# Designing a minibinder for a YdhG-like domain

The target is a YdhG-like domain-containing protein, and the sequence used may be one domain of it. The site spans several strands and nearby loops, mixing aromatic and charged side chains.

Target sequence: MAESDRVIAERLHAMIKENVPELAPKTWYGMPAYAKDGRVVCFFQPADKFKARYPTLGFNDPANLDEGNMWPTSCALTKLTAADEAKIVELVKKAVS

Starting binder, 85 residues: GLFILRFSKEDIEFLKKVREDLLNGRFSSMEAIHRALHRFFSERHGITKEDDFDKFFNFIAEKAGGSVSDMIQYMIDNNIEFEVQ

The two are predicted to dock like this:
């Protein structure tokens, strides 16, 4: 995992632990992942893992993000400002609701 | 305990197809890939517990050092011995 990706992953871990403690962290296909009731709700995909331009926060089927006709299943993460972190916490809280 | 996984010709053909589909974008999500692999290992190799499946793929991830497609190629190319910790 690239150093910049590792910094983002560590910050995500701290944010989820602090704000969404009902998610249990685990390693899933070598990636940081966050599970509820034995199912991975979201996971951090490093850029090199899929030979992509940027890392992502991905959401699996158990994430309760469906609303209207469009909702996110993945978000690119290149840098985390305080505003970005607030948006992520809100999104992950909704995903587990 | 120690798992020794022996892949039949049919197993290798399945793994090659999954890798091909992954590389060509024919899986809609990571969960779709997970479901395909979990079903395969559960039905054909007796890895039925989610925790054991996760430990197995995390072990493969350490050996392959790359993406899920690299993990699958590693399994195609190698005999697998895996110990549950």
């Amino acid at each position: 995992m690239a150093e910049s990706d590792r910094v983002i992953a560590e910050r995500l871990h701290a944010m989820i632990k602090e704000n969404v403690p009902e998610l249990a962290p685990k390693t899933w296909y070598g990636m940081p992942a966050y599970a509820k009731d034995g199912r991975v709700v979201c996971f951090f995909q490093p850029a090199d893992k899929f030979k992509a331009r940027y890392p992502t926060l991905g959401f699996n089927d158990p994430a309760n993000l469906d609303e209207g006709n469009m909702w996110p299943t993945s978000c690119a993460l290149t840098k985390l400002t305080a505003a970005d972190e607030a948006k992520i916490v809100e999104l992950v809280k909704k995903a587990v609701s | 305990g120690l798992f020794i996984l022996r892949f039949s010709k049919e197993d290798i053909e399945f793994l090659k197809k999954v890798r091909e589909d992954l590389l060509n974008g024919r899986f809609s999500s990571m969960e779709a890939i997970h479901r395909a692999l979990h079903r395969f290992f559960s039905e054909r190799h007796g890895i039925t517990k989610e925790d054991d499946f996760d430990k197995f793929f995390n072990f493969i991830a350490e050996k392959a050092g790359g993406s899920v497609s690299d993990m699958i190629q590693y399994m195609i190319d190698n005999n697998i011995e895996f110990e549950v910790q």

All structures and binding outcomes here come from computation, with nothing measured in an assay.

At the start, binder helices 2, 3 and 4 surround target Y29. Binder M30 also reaches target W28, M31 and F43, while binder E31, R35 and D54 form salt bridges with target R39, D61 and K26, respectively. Every substitution is made in the binder, on the running best.

## 1. S67P

The S67P variant is predicted to gain affinity over the starting binder. Serine in this binder loop only grazes target K49 and F50, whereas proline rests against target F50 and K51. Its ring plausibly supplies nonpolar surface while stiffening the loop. S67P is carried forward.

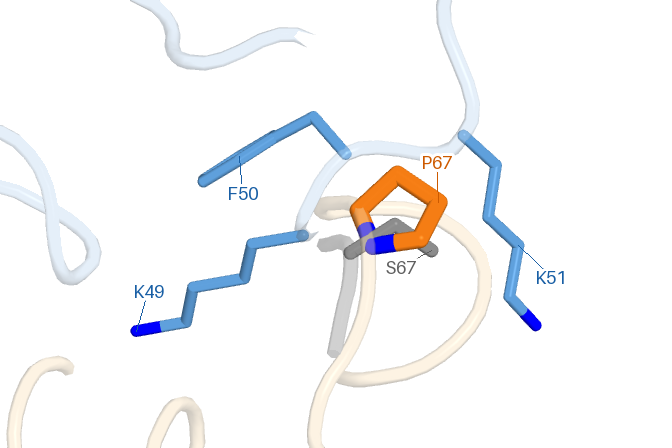
S67P beside target K49, F50 and K51, with the old side chain gray, the new one orange and target residues blue. These views use one predicted model apiece and draw its polar contacts as dashes; the text goes by what most predictions agree on, which may be fewer bonds.

## 2. A61Y, G65Y and P67L

Carrying A61Y, G65Y and P67L, the binder is predicted to be far weaker than the running best, and it cannot be placed reliably. Binder A61 and G65 lie just within reach of target K49, so tyrosines may crowd that edge. The proline's fit against target F50 and K51 is also given up, and the effects cannot be separated.

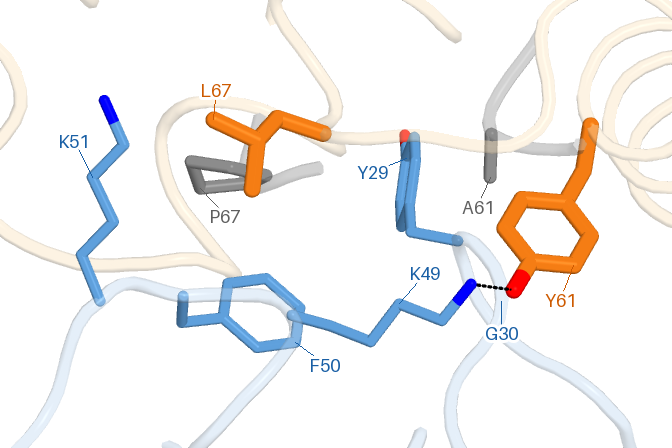
P67L and A61Y with target Y29, G30, K49, F50 and K51.

## 3. H34W, E50Q and F53I

The computed outcome for H34W, E50Q and F53I is a large loss, with no dependable binding pose. In the running best, binder H34 lies against target W28 and hydrogen-bonds to Y29, binder E50 pairs with target K26, and binder F53 touches target Y29. Added bulk, lost charge or the missing ring could each contribute.

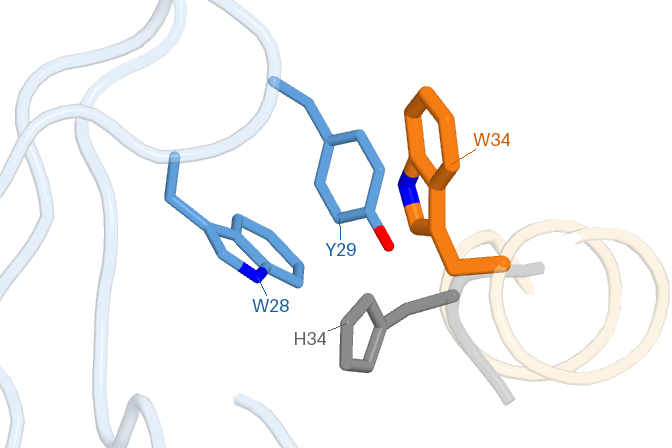
H34W with target W28 and Y29.

## 4. M30L, A32S and F57M

With M30L, A32S and F57M, predicted affinity goes up. In helix 2, binder L30 keeps target W28 and F43, releases Y29 and adds a backbone hydrogen bond to target N60. Binder S32 brushes target D61, and binder M57 meets target Y29 as phenylalanine did.

Binder S29 gains a hydrogen bond to target D61, while binder E31 loses its hold on that residue and binder F53 eases off target Y29. The start of helix 2 may be better seated, though no one substitution can take the credit. All three are kept.

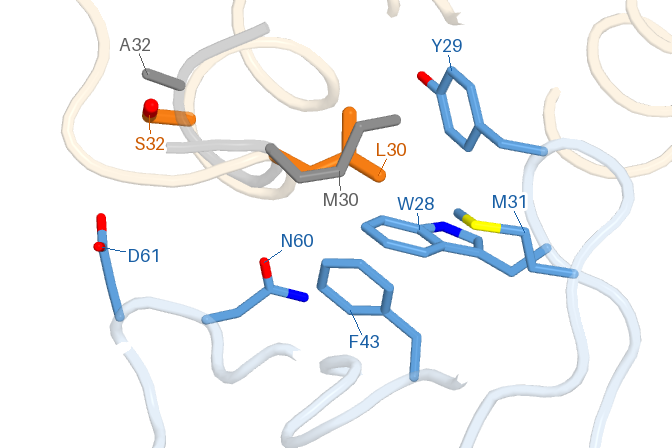
M30L and A32S with target W28, Y29, M31, F43, N60 and D61.

## 5. H34E

The H34E variant engages the target far less strongly in the model, and its placement is uncertain. Histidine offers both a flat ring against target W28 and Y29 and a hydrogen bond to Y29. Glutamate removes the ring and puts a negative charge beside these aromatics, where it is probably costly to shield from water.

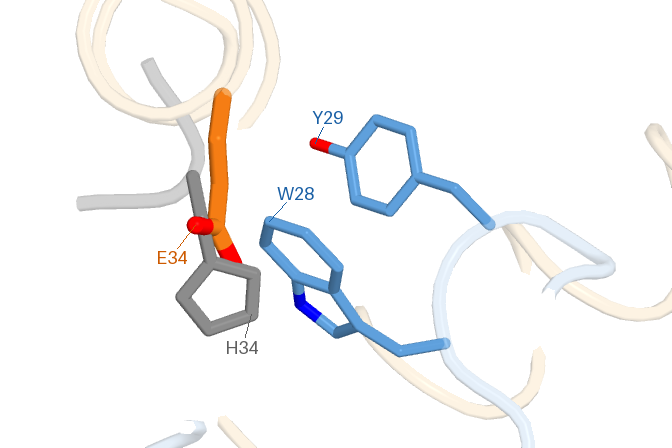
H34E with target W28 and Y29.

## 6. I33M and A36K

With I33M and A36K, engagement is expected to intensify. Isoleucine at binder position 33 has no lasting target contact, but the longer methionine reaches target Y29. Position 36 stays off the interface. Binder E31 also settles against target W28, binder V68 meets target Y29, and binder G66 gains a backbone hydrogen bond with target K49.

Better enclosure of the tyrosine is a plausible explanation, although an indirect effect of the lysine is possible. Both substitutions are carried forward.

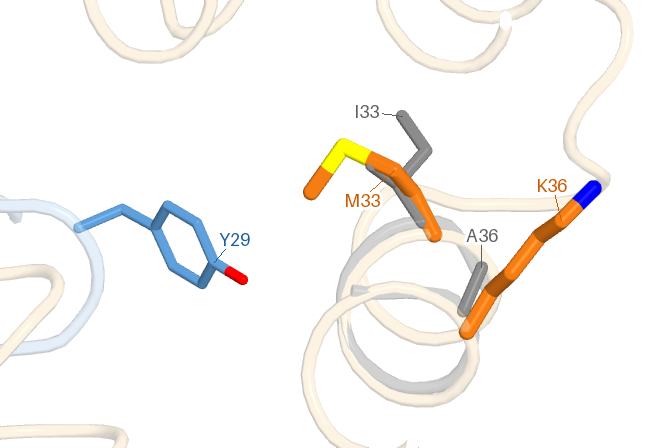
I33M and A36K with target Y29.

## 7. S32H

The S32H variant is predicted to roughly keep the affinity of the running best. Both side chains only skim target D61, suggesting that this helix 2 position has spare room and contributes little. Serine stays.

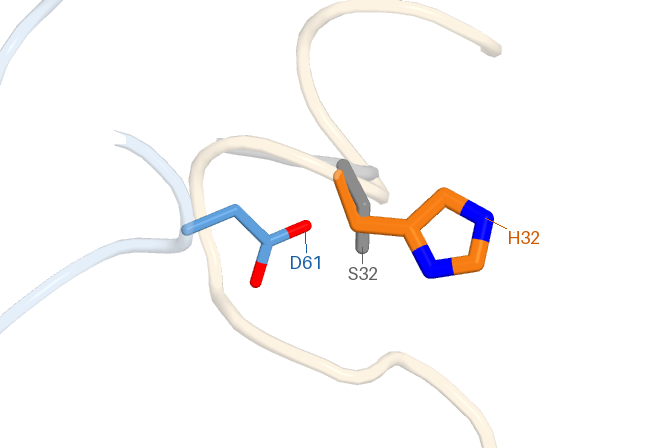
S32H beside target D61.

## 8. L30F

Carrying L30F, the binder is predicted to be weaker. Phenylalanine keeps target W28 and F43 and adds Y29 and M31, but the backbone bond to target N60 disappears. Binder S28 and S29 lose hydrogen bonds to target D61, despite new bonds from binder E31 to target D61 and binder D54 to target W28. The larger ring seems to gain nonpolar contact at the cost of unseating the loop before helix 2.

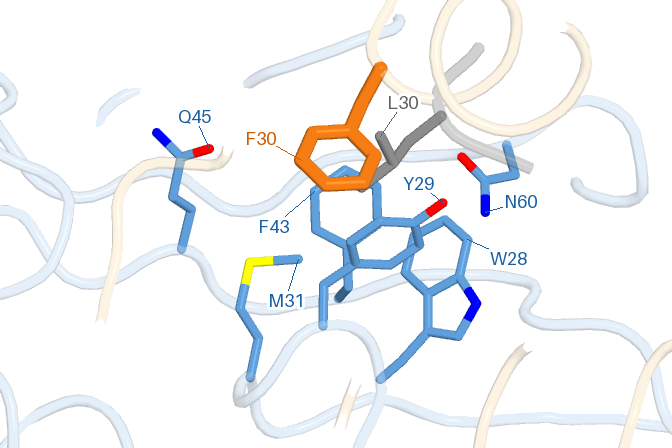
L30F with target W28, Y29, M31, F43, Q45 and N60.

## 9. F53R

The modelled outcome for F53R is a loss. Phenylalanine in helix 3 only lightly touches target Y29, and arginine makes no lasting target contact. Binder E50 gains a salt bridge with target K26, but binder G66 loses its bond to target K49. The phenylalanine may help by supporting the binder's own structure.

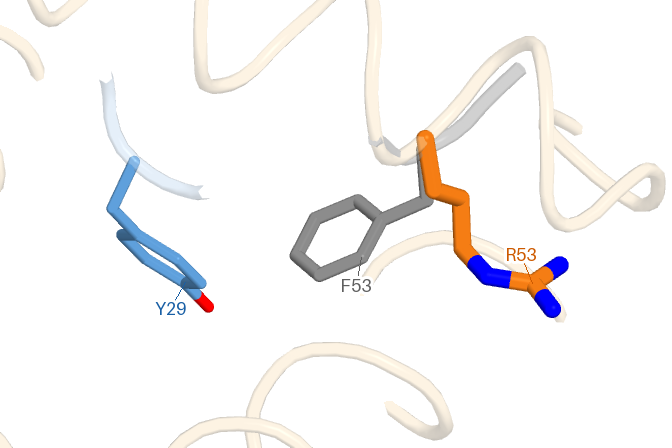
F53R near target Y29.

## 10. L30M, S32Y and G66Q

With L30M, S32Y and G66Q, predicted affinity drops sharply. Binder M30 adds target M31 but loses the bond to target N60, and binder Y32 still only grazes target D61. Binder Q66 trades its backbone bond with target K49 for bonds to the backbone of target Y29 and G30. Binder S28 and S29 again let go of target D61, which may outweigh the new contacts.

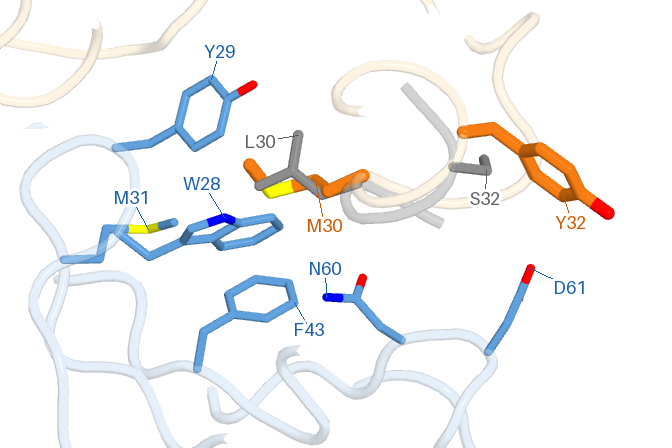
L30M and S32Y with target W28, Y29, M31, F43, N60 and D61.

## 11. N58H

The N58H variant engages the target less strongly in the prediction. Asparagine in helix 3 hydrogen-bonds to the backbone of target T27, Y29 and G30, whereas histidine merely leans on T27. A compact amide can donate and accept bonds in a geometry that the ring apparently cannot match.

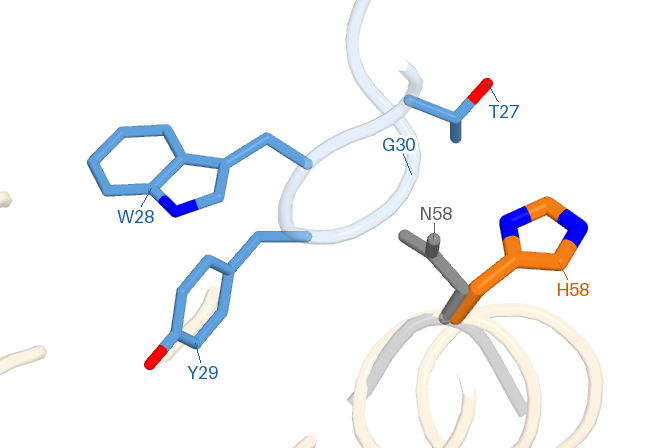
N58H with target T27, W28, Y29 and G30.

## 12. L37M

With L37M, engagement is expected to remain about steady. Leucine and methionine both sit at the fringe of target Y29, so exchanging these similarly sized nonpolar residues in helix 2 seems to change little. Leucine stays.

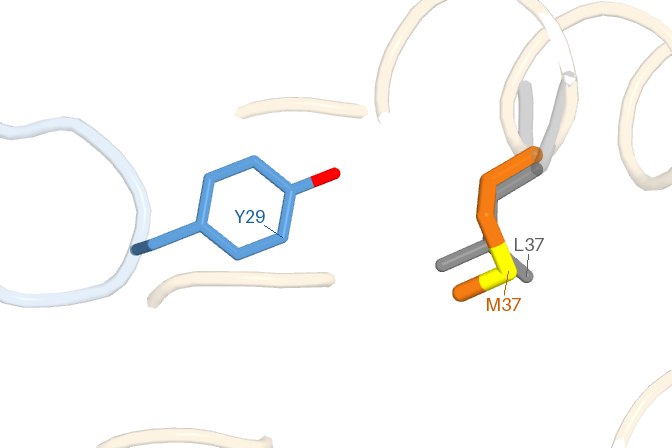
L37M near target Y29.

## 13. L30K and R35P

The L30K and R35P variant is predicted to lose much of its affinity. Binder K30 reaches target M31 and Q45 but gives up F43 and the bond to N60. Binder P35 loses the salt bridge with target D61, and binder G66 parts from target K49. A charge in a nonpolar patch and a proline within helix 2 are both plausible liabilities.

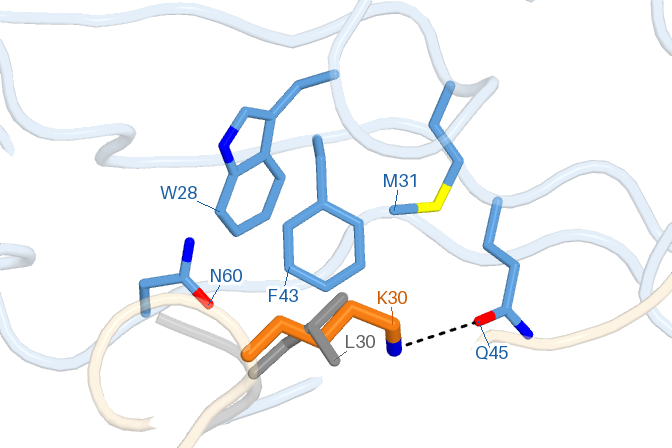
L30K with target W28, M31, F43, Q45 and N60.

## 14. E31R and P67M

Carrying E31R and P67M, the binder is expected to be far weaker. Binder E31 lies against target W28, N60 and P62 and pairs with R39; arginine retains only the N60 contact. Binder S28 and S29 also release target D61. Binder M67 preserves the proline's contacts with target F50 and K51, so the charge reversal is the likelier cause, though it is not isolated.

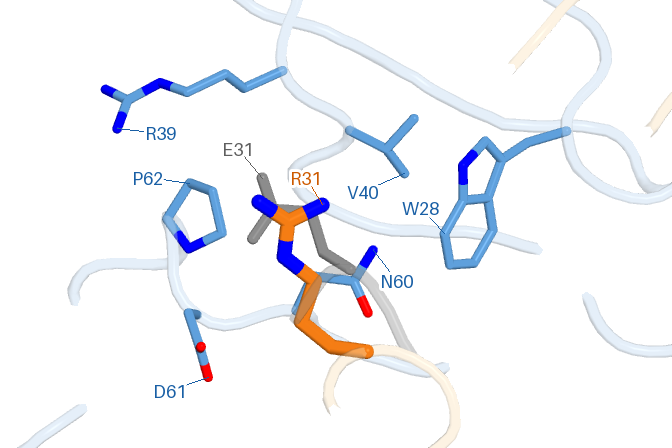
E31R with target W28, R39, V40, N60, D61 and P62.

## 15. M71R

The computed outcome for M71R is a loss. Methionine in helix 4 nestles against target Y29 and F50. Arginine keeps F50 but exchanges its nonpolar contact with Y29 for a hydrogen bond to that residue's backbone, and binder P67 slips off target F50. This aromatic corner appears to prefer an uncharged side chain.

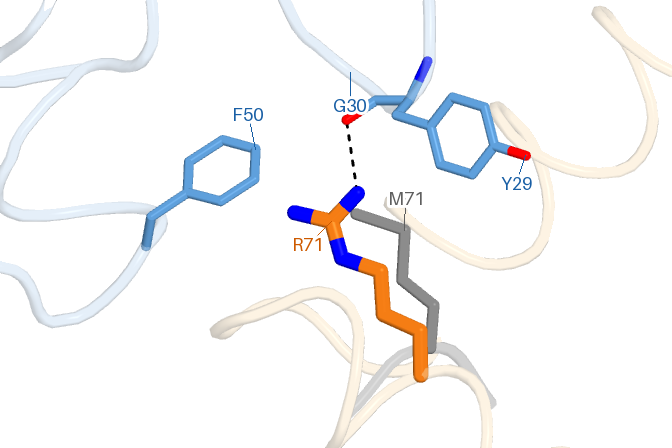
M71R with target Y29, G30 and F50.

## 16. L30V and E31R

With L30V and E31R, predicted affinity falls steeply. The binder shifts: its V30 leaves target F43 and N60 for Y29, M31, F50 and Q45, while keeping W28. Binder R31 pairs with target D61 in place of R39 and reaches F43 and F59. Binder S28 and S29 lose their bonds to target D61, and the new arrangement apparently fails to compensate.

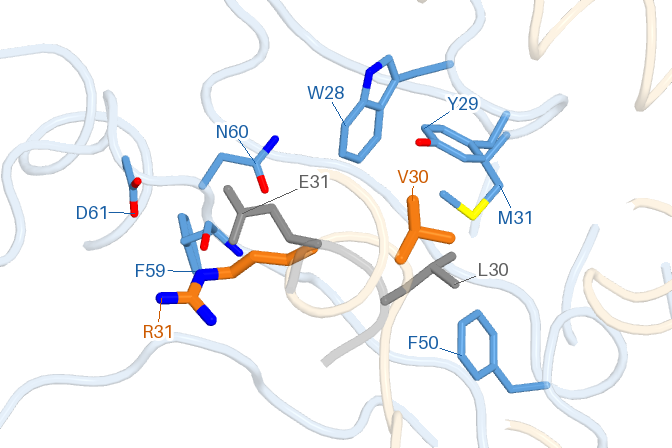
E31R and L30V, with the old binder laid onto the new pose, beside target W28, Y29, M31, F50, F59, N60 and D61.

## 17. D54E and V68S

The D54E and V68S variant engages the target less strongly in the model. Binder E54 keeps the salt bridge with target K26 and adds contact with W28. Binder S68 scarcely reaches target Y29, which valine covers, and binder G66 loses its bond to target K49. Although binder L30 and A61 now touch target Y29, losing valine's nonpolar surface may be the greater effect.

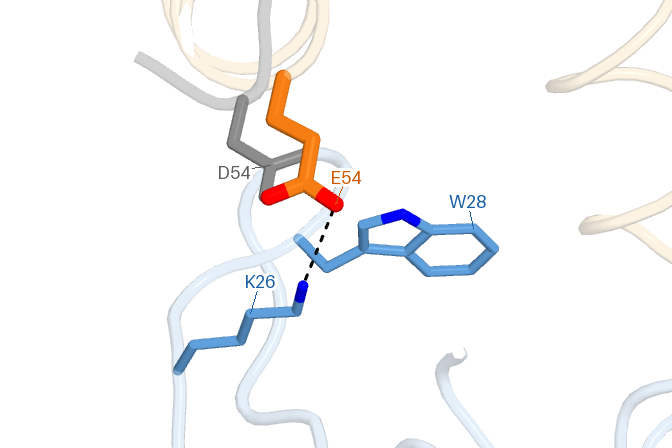
D54E with target K26 and W28.

## 18. S29Q, E31R and M33V

With S29Q, E31R and M33V, engagement is expected to fade greatly. Binder Q29 bonds to target T73 in place of D61, binder R31 swaps target R39 for D61, and the shorter binder V33 falls away from target Y29. Bonds from binder S28, L30 and G66 also vanish. With polar and nonpolar contacts disrupted together, the loss cannot be pinned on one substitution.

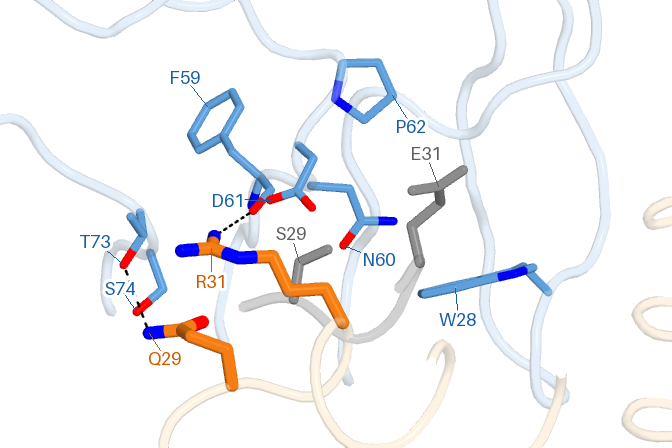
E31R and S29Q with target W28, F59, N60, D61, P62, T73 and S74.

## 19. S29E, L30F and E31S

The S29E, L30F and E31S variant is predicted to lose affinity. Binder E29 replaces serine's hydrogen bonds with a like charge near target D61. Binder F30 again spreads over more nonpolar surface while losing the bond to target N60, and binder S31 cannot form the salt bridge with target R39. New contacts between binder D54 and target W28 apparently do not make up the difference.

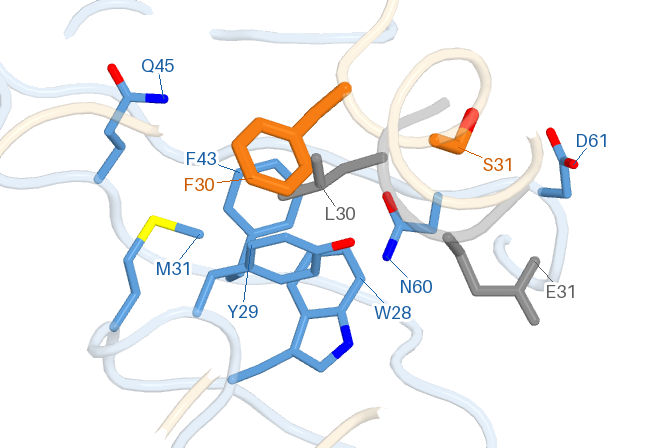
L30F and E31S with target W28, Y29, M31, F43, Q45, N60 and D61.

## The best design

Design 6 is the best overall, carrying M30L, A32S, I33M, A36K, F57M and S67P. It is predicted to bind far better than the starting binder, with a confidently modelled interface.

Final sequence: GLFILRFSKEDIEFLKKVREDLLNGRFSSLESMHRKLHRFFSERHGITKEDDFDKFMNFIAEKAGGPVSDMIQYMIDNNIEFEVQ

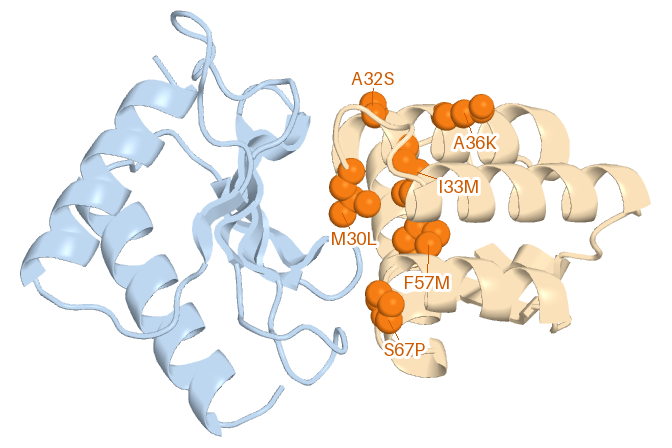
The whole final complex, with the target pale blue, the binder pale orange and side chains that differ from the start as orange spheres.

## What this target wants

The predictions favor nonpolar side chains around target Y29, supplied by binder M33, M57, V68 and M71. Binder H34 adds a ring and a hydrogen bond, and binder N58 offers a small amide to the neighboring target backbone. Proline at binder position 67 suits target F50 and K51, beside the bond from binder G66 to target K49.

They also favor leucine at binder position 30, against target W28 and F43, with binder S28 and S29 bonded to target D61. Complementary charges complete the interface: binder E31, R35, D54 and D70 pair with target R39, D61, K26 and K51, respectively. Binder positions 32 and 37 tolerate the single substitutions tried.

The predictions disfavor charge at binder positions 34, 53 and 71, phenylalanine at 30 and histidine at 58. Every design with arginine at binder position 31 fares far worse, though always alongside other substitutions. Extra contacts tend not to pay when they displace the hydrogen bonds at the start of helix 2.